Engineer: The target is bacterial 2-hydroxychromene-2-carboxylate isomerase: MISKVEFHFDFGSPNAYLCHRVLPDISSRTQTEIRYVPILLGGIFKATNNRSPMEQYANVRNKKEYLAEETQRFLSRHNITDFKRNPHFPVNTLMAMRGAVFAMKNSWAQTYTDIMYQAMWEEERNIANLETFRSILENADLPALEIIEACNDPEIKKSLIESSMNSVERGNFGSPTFFAGDAMFFGKDSLEDFERQLISQATAV

The starting nanobody, numbered sequentially along its chain, is: QLQLVESGGGLVQAGGSMRLSCAASRNIEYYLVGWHRQAPGKQRELVAKILGGLILYADSVKGRFTISRDNTKNTVYLQMNSLKVEDTAVYYCAARDFKTSEEYWGQGTQVTVSS

Structure prediction before any mutation:
């Protein structure tokens, strides 16, 4: 009944991780399923002449410190105690994102998404390393060989690129990004407006 | 207002190679740019498209064709290798401005592959 509700994400975005931690509560309060849509953040940045916050604000005096303060407020507000910057950053997430496309077709999609986000932003792992990626999957009792084979599947590769192009065509320029039908919401700071939109759609009449 | 001019078409023997160029009248770096083709009596079909670093190919040309761009020349290329008679068509360059959803098309260039 309600227009499709989507979260466009890449494991390489710490703000997308923060939103991922909060989305179950939003989904519960709004009684709305939020569909996870894997995208390639690097490709979206290049297609839209965007850059990561770290690159964009590298030379903006005081901005980095303020962004860290904002992150701490978000962590405290949502009782997120596990967040850690990744010492391997920037990490190439292409393999993990291809795995996410495959995972979305399976009942263990949530588990895959949780463990990749945990590996990246709680456990300081290099998920671009194949041996590390396999170990993470095996420790979670996921079909590691099947997932790794899917990352080389031409149809999986095509689907991820297609998802990224469609995201840009709908107005996206980064991650995290949310859609409620045609309405777009960017960034962790838009979560309140996103939730308000979902409530409005559920109570329309 | 945006003009696209295709060039590089012509006659080539099967198994040969050819490169098409699509020259734009201005910067198209942030446009979705695609090559399409239309064989006689058939519907126009997508061959390849590029948006920033994102590239898609039709299954019929994957592995044989390569799309690329040179933003300093406002030009998008289609390198066509291992050509088959079935690749014979008029090839069109198209660009879409995602901000306005406007589409711009070139007039096309003929590619003929002989056996």
């Amino acid at each position: 009944m309600i227009s499709k509700v989507e979260f466009h994400f890449d494991f390489g975005s710490p703000n997308a991780y923060l939103c991922h931690r909060v989305l179950p509560d939003i989904s519960s309060r709004t009684q709305t399923e939020i569909r996870y849509v894997p995208i390639l953040l690097g490709g979206i940045f290049k297609a839209t002449n965007n850059r990561s916050p770290m690159e964009q604000y590298a030379n903006v005096r005081n901005k980095k410190e303020y962004l860290a303060e904002e992150t701490q407020r978000f962590l405290s507000r949502h009782n997120i105690t596990d967040f850690k910057r990744n010492p391997h950053f920037p990490v190439n997430t292409l393999m993990a994102m291809r795995g996410a496309v495959f995972a979305m077709k399976n009942s263990w999609a949530q588990t895959y998404t949780d463990i990749m986000y945990q590996a990246m932003w709680e456990e300081e792992r290099n998920i671009a390393n194949l041996e590390t990626f396999r170990s993470i999957l095996e420790n979670a009792d996921l079909p590691a060989l099947e997932i790794i084979e899917a990352c080389n599947d031409p149809e999986i590769k095509k689907s991820l690129i297609e998802s990224s192009m469609n995201s840009v065509e709908r107005g996206n320029f980064g991650s995290p990004t949310f859609f409620a039908g045609d309405a777009m919401f960017f960034g962790k700071d838009s979560l309140e407006d996103f939730e308000r939109q979902l409530i409005s759609q559920a109570t329309a009449v | 207002q945006l003009q696209l001019v295709e060039s590089g078409g012509g006659l080539v023997q099967a198994g040969g190679s050819m490169r098409l160029s699509c020259a734009a009248s201005r910067n198209i770096e942030y446009y979705l740019v695609g090559w399409h083709r239309q064989a006689p009596g058939k519907q126009r079909e997508l061959v390849a498209k590029i948006l920033g670093g994102l590239i898609l190919y039709a299954d019929s040309v994957k592995g044989r064709f390569t799309i690329s761009r040179d933003n300093t020349k406002n030009t998008v290329y289609l390198q066509m290798n291992s050509l088959k008679v079935e690749d014979t068509a008029v090839y069109y360059c198209a660009a879409r401005d995602f901000k306005t959803s406007e589409e711009y098309w070139g007039q096309g260039t003929q590619v003929t592959v002989s056996s």

Analyst: All structures and outcomes here are computed predictions about the interface, not measurements.

Engineer: What does I55Y, in the binder's CDR2, do?

Analyst: Predicted binding is reduced. Ile55 only grazes the target's Ile161 and Met165, yet with tyrosine the nanobody cannot be placed reliably. Such light contacts don't explain the loss. The starting design remains our template, the best so far.

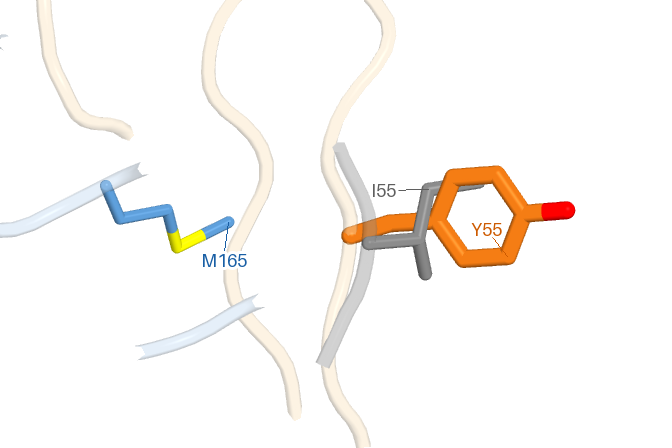
I55Y beside target Met165, with the old side chain gray, the new one orange and target residues blue. Here and below, any dashes link polar atoms that lie close in one sampled model; the text goes by what most predictions agree on, which may be fewer bonds.

Engineer: And its neighbour, L54M?

Analyst: Predicted affinity rises, and this candidate becomes the template. Methionine rests against the same helical target residues as leucine: Gly43, Ile161, Ser164 and Met165. Its flexible, unbranched chain may fit that surface more closely.

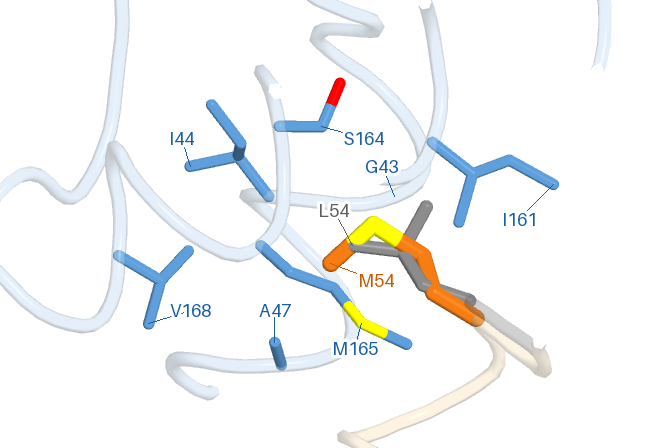
L54M among target residues including Gly43, Ile161, Ser164 and Met165.

Engineer: What about Y30N with L32F, both in CDR1?

Analyst: That candidate is a poorer predicted binder. Tyr30 lies against the target's Ala47 and Asn49, while Asn30 holds no lasting contact. Phe32 keeps leucine's contact with target Glu169 and adds Met165 and Val168, but the binder's Leu51 loses Met165, and its Leu56 loses Ile161 and Met165. Either edit could be responsible.

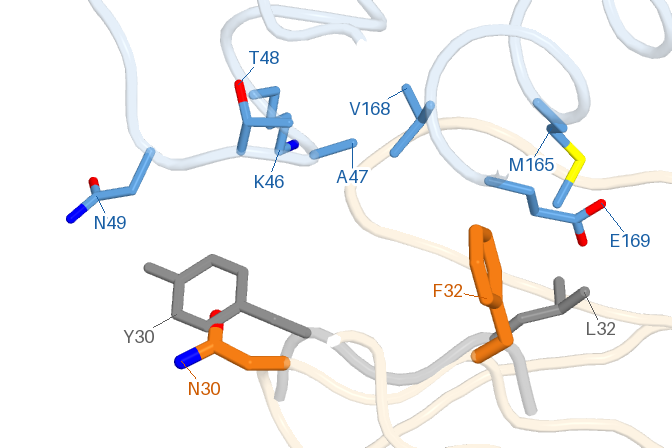
Y30N and L32F with target residues including Ala47, Asn49, Met165 and Glu169.

Engineer: How does G52T fare in CDR2?

Analyst: Predicted affinity falls sharply. Gly52 just brushes the target's Lys46 and Ala47, whereas threonine presses against both and hydrogen-bonds to the Ala47 backbone. Added contacts don't account for a loss, so perhaps the loop needs a backbone shape that glycine adopts more easily.

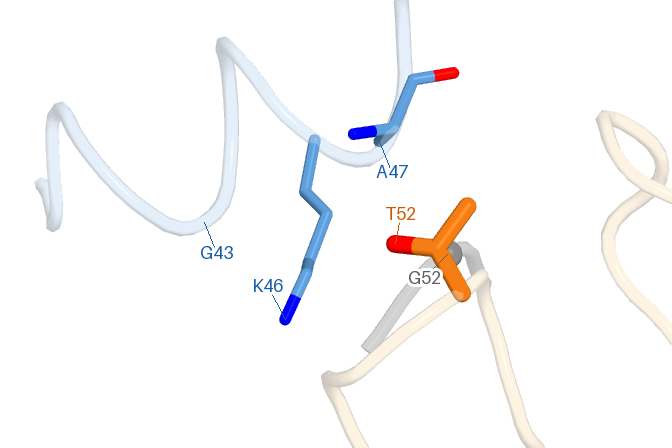
G52T near target Gly43, Lys46 and Ala47.

Engineer: Suppose that position takes G52D, alongside L32I in CDR1?

Analyst: Predicted binding is greatly reduced. The template's Leu32 meets target Glu169 and its Gly52 skims Lys46 and Ala47, but this candidate has no dependable docking arrangement. That fits a need for glycine, though the two edits aren't separated here.

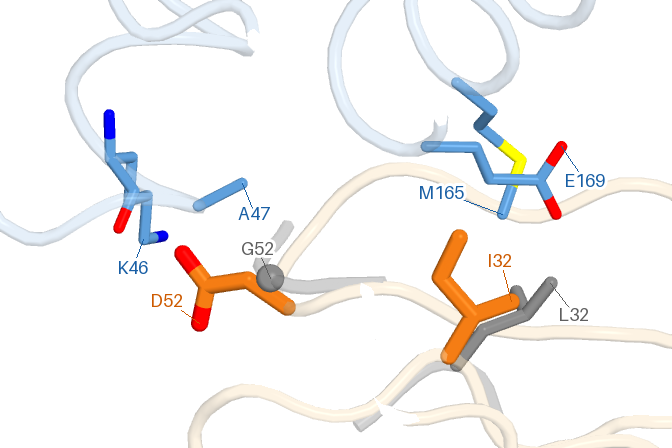
G52D and L32I with target Lys46, Ala47, Met165 and Glu169.

Engineer: What happens with R96K in CDR3?

Analyst: Predicted binding is improved, so Lys96 joins the template. Both arginine and lysine form a salt bridge with the target's Glu169, and the binder's Phe98 now gains contact with that glutamate. The smaller positive group may leave its neighbour more room.

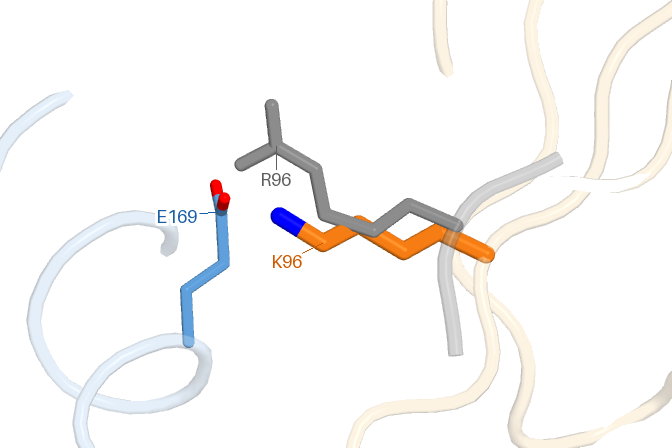
R96K beside target Glu169.

Engineer: And Y30H in CDR1, with L51M and I55F in CDR2?

Analyst: Predicted affinity falls. His30 still touches target Asn49, but lacks tyrosine's hydrogen bond to it and its contact with Ala47. Met51 keeps leucine's target partners, Ala47, Met165 and Val168, and Phe55 stays as peripheral as isoleucine. The visible losses suggest position 30, without isolating it.

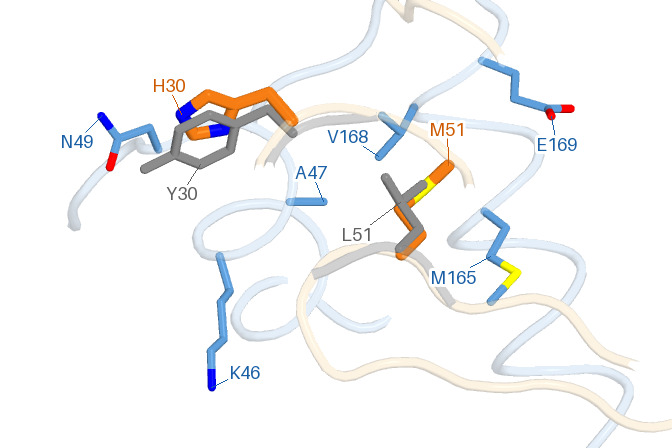
L51M and Y30H with target residues including Ala47, Asn49, Met165 and Val168.

Engineer: What does G53Q do in CDR2?

Analyst: Predicted binding is essentially unchanged, so the template keeps Gly53. Glutamine leans on the target's Lys46, which glycine hardly reaches. There seems to be room for a side chain, but this extra contact brings no clear benefit.

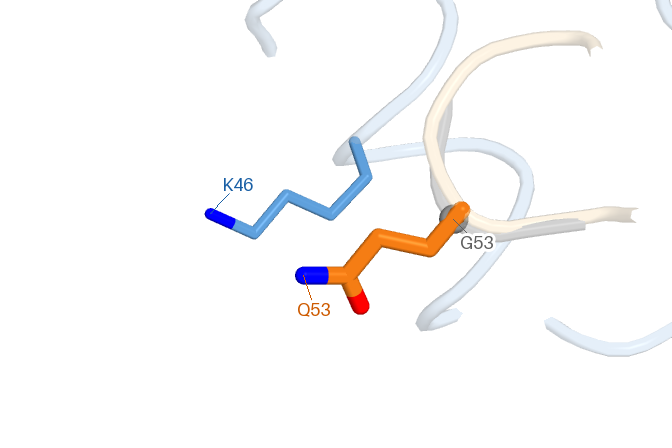
G53Q beside target Lys46.

Engineer: Further along that loop, how about L56R?

Analyst: It is a much poorer predicted binder. Leu56 nestles among the target's Lys158, Ile161, Glu162 and Met165, and with arginine the binding position becomes uncertain. Although two of those partners are charged, their carbon stems probably help form a greasy patch that suits leucine better than a long, charged side chain.

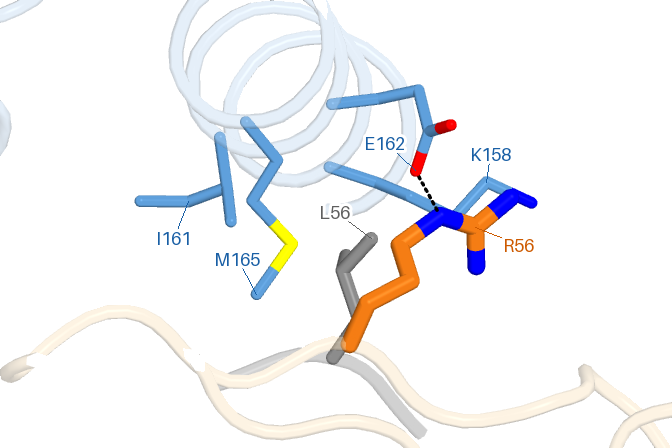
L56R with target Lys158, Ile161, Glu162 and Met165.

Engineer: And Y57W, next door?

Analyst: Predicted affinity stays about level, and the edit isn't kept. Either ring makes only glancing contact with target Lys158, which suggests this position contributes little directly.

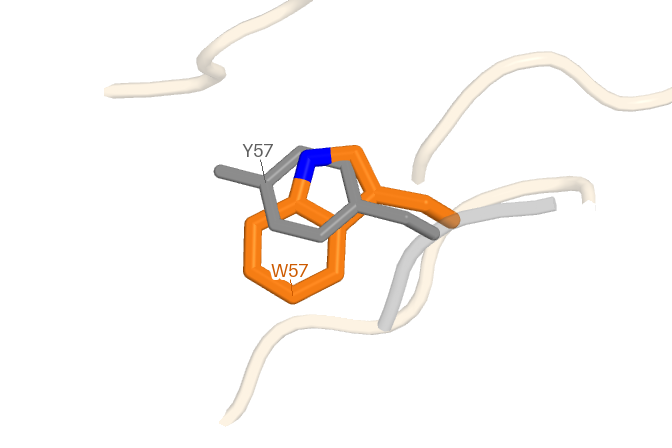
Y57W, with no target residue close enough to be drawn.

Engineer: What comes of L51I and L56Y in CDR2, plus F98D in CDR3?

Analyst: Predicted affinity falls steeply. In the template, Leu51 covers target Ala47, Met165 and Val168, Leu56 sits on the patch around Ile161, and Phe98 meets Val168 and Glu169. The candidate has no trustworthy placement. Reshaping two leucines could spoil the fit, and Asp98 could repel Glu169, but their shares are unknown.

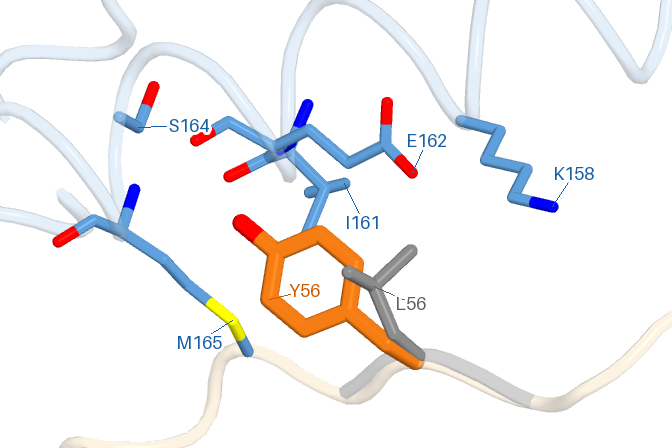
L56Y, laid onto the template's pose, with target residues including Lys158, Ile161, Glu162 and Met165.

Engineer: How about pairing L51W with M54I in CDR2?

Analyst: Predicted binding is strongly reduced. Leu51 and Met54 cover adjoining target patches that share Met165, and with both replaced no convincing complex emerges. Tryptophan may be too bulky, or isoleucine's branch near the backbone may fit badly.

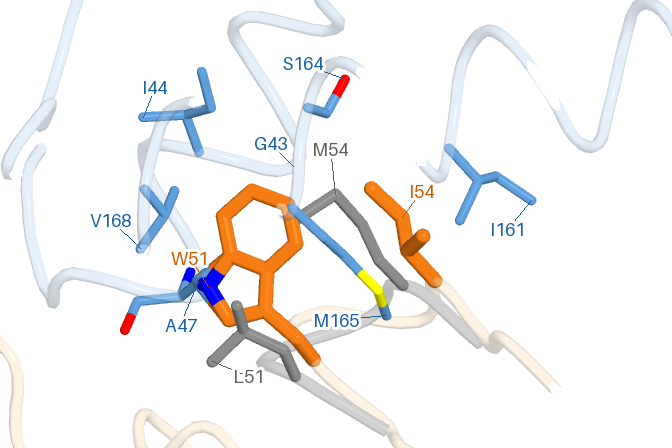
M54I and L51W with target residues including Gly43, Ala47, Met165 and Val168.

Engineer: And I55K in CDR2 with F98L in CDR3?

Analyst: This is a better predicted binder, and both edits enter the template. Lys55, like isoleucine, only skims target Ile161 and Met165, while Leu98 retains phenylalanine's contacts with Val168 and Glu169. The contacts reveal neither the reason nor which edit matters.

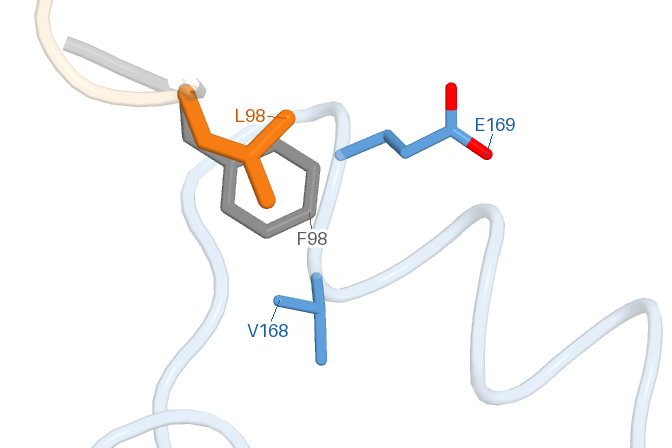
F98L beside target Val168 and Glu169.

Engineer: What does the CDR1 edit L32I do alone?

Analyst: Predicted affinity falls, so Leu32 stays. Both side chains touch target Glu169, leaving branching as a possible cause. The drop is milder than when L32I comes with G52D, hinting that Asp52 adds harm, although the templates differ.

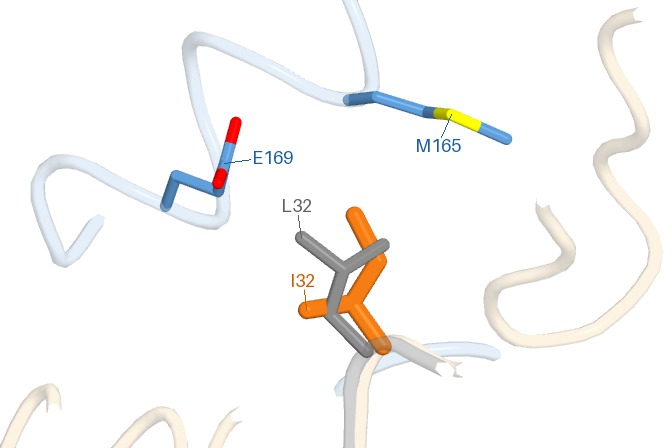
L32I near target Met165 and Glu169.

Engineer: Back in CDR2, what about M54T?

Analyst: The candidate is a far poorer predicted binder. Met54 spans target Gly43, Ile161, Ser164 and Met165, whereas threonine leaves the nanobody's placement in doubt. Shorter and more polar than methionine or leucine, it probably fills this site poorly.

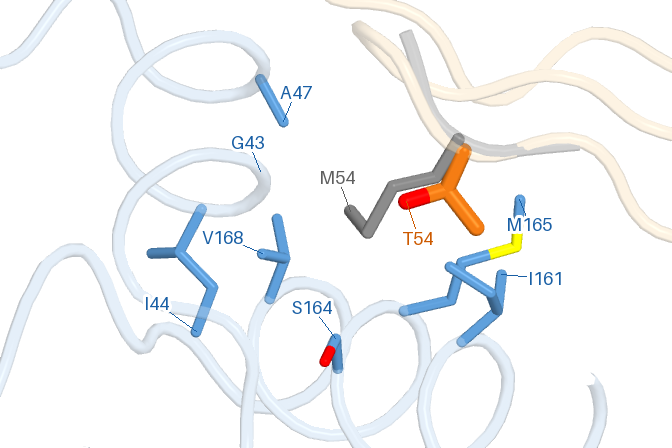
M54T, laid onto the template's pose, with target residues including Gly43, Ile161, Ser164 and Met165.

Engineer: What about one edit in each CDR: Y31D, G53D and S101M?

Analyst: Predicted binding is improved, and all three carry forward. Position 31 has no stable target contact before or after. Asp53 settles against target Lys46, which glycine scarcely meets, and Met101 brushes Glu169, where serine has no lasting contact. Attraction to Lys46 might explain the contrast with neutral Gln53, but no salt bridge is predicted and no single edit can take the credit.

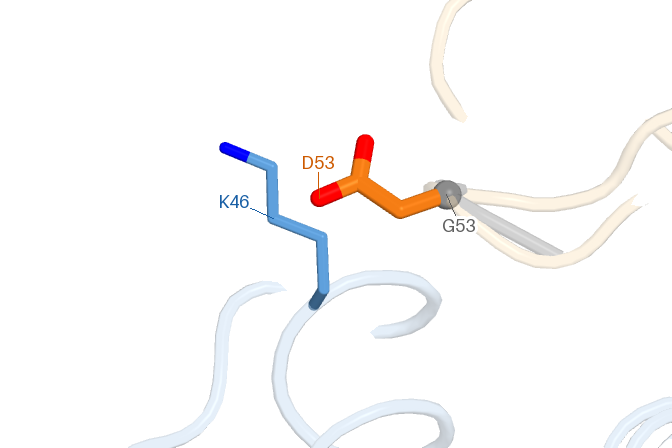
G53D beside target Lys46.

Engineer: And E102K in CDR3?

Analyst: Predicted binding is about the same, and the template stands. Neither glutamate nor lysine engages the target consistently, which probably explains why reversing the charge matters little.

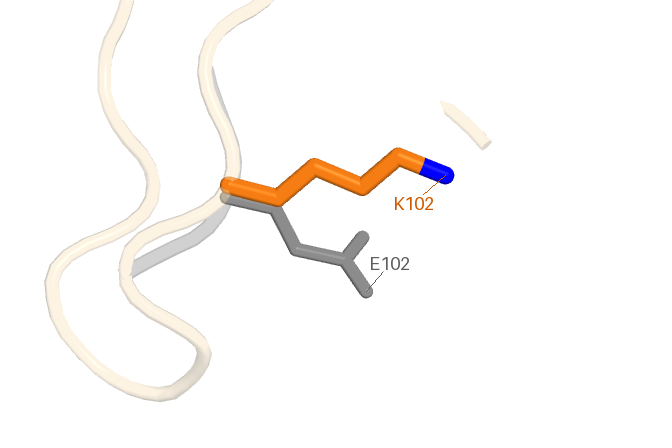
E102K, with no target residue near enough to be drawn.

Engineer: Which design is best overall?

Analyst: The one carrying Y31D, G53D, L54M, I55K, R96K, F98L and S101M. It is a far better predicted binder than the start, with a confidently modelled interface: QLQLVESGGGLVQAGGSMRLSCAASRNIEYDLVGWHRQAPGKQRELVAKILGDMKLYADSVKGRFTISRDNTKNTVYLQMNSLKVEDTAVYYCAAKDLKTMEEYWGQGTQVTVSS

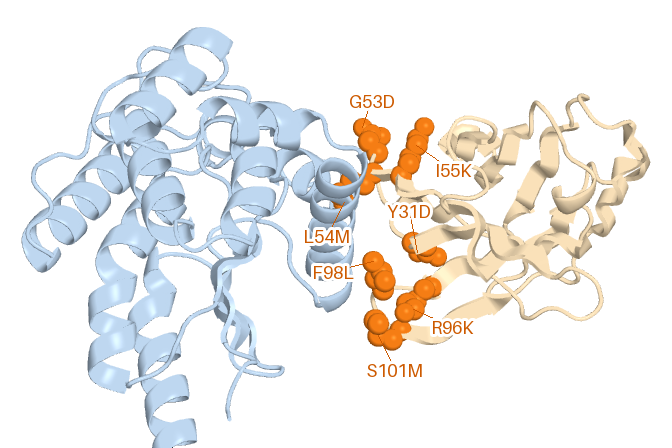
The whole final complex, with the target pale blue, the binder pale orange and side chains that differ from the start as orange spheres.

Engineer: What does this target want from a binder?

Analyst: The predictions favor medium-sized hydrophobic side chains in CDR2, with Leu51, Met54 and Leu56 gathered around the target's helical Met165, which the binder's Lys49 also touches. On one flank they favor aromatic Tyr30 against target Ala47, Thr48 and Asn49. On the other they favor leucine at 32, positive Lys96 bridging to target Glu169, and nonpolar Leu98 beside it. The binder's Asp53 meets target Lys46, and its framework Asp59 pairs with Lys158 despite the nearby like charge of Glu155, though neither aspartate's contribution is isolated.

The predictions argue against replacing the binder's Gly52, or putting a short polar residue at 54, tyrosine at 55 or arginine at 56. Positions 57 and 102 look more tolerant. At the centre of the interface, they favor modest changes that preserve hydrophobic fit over simply adding contacts.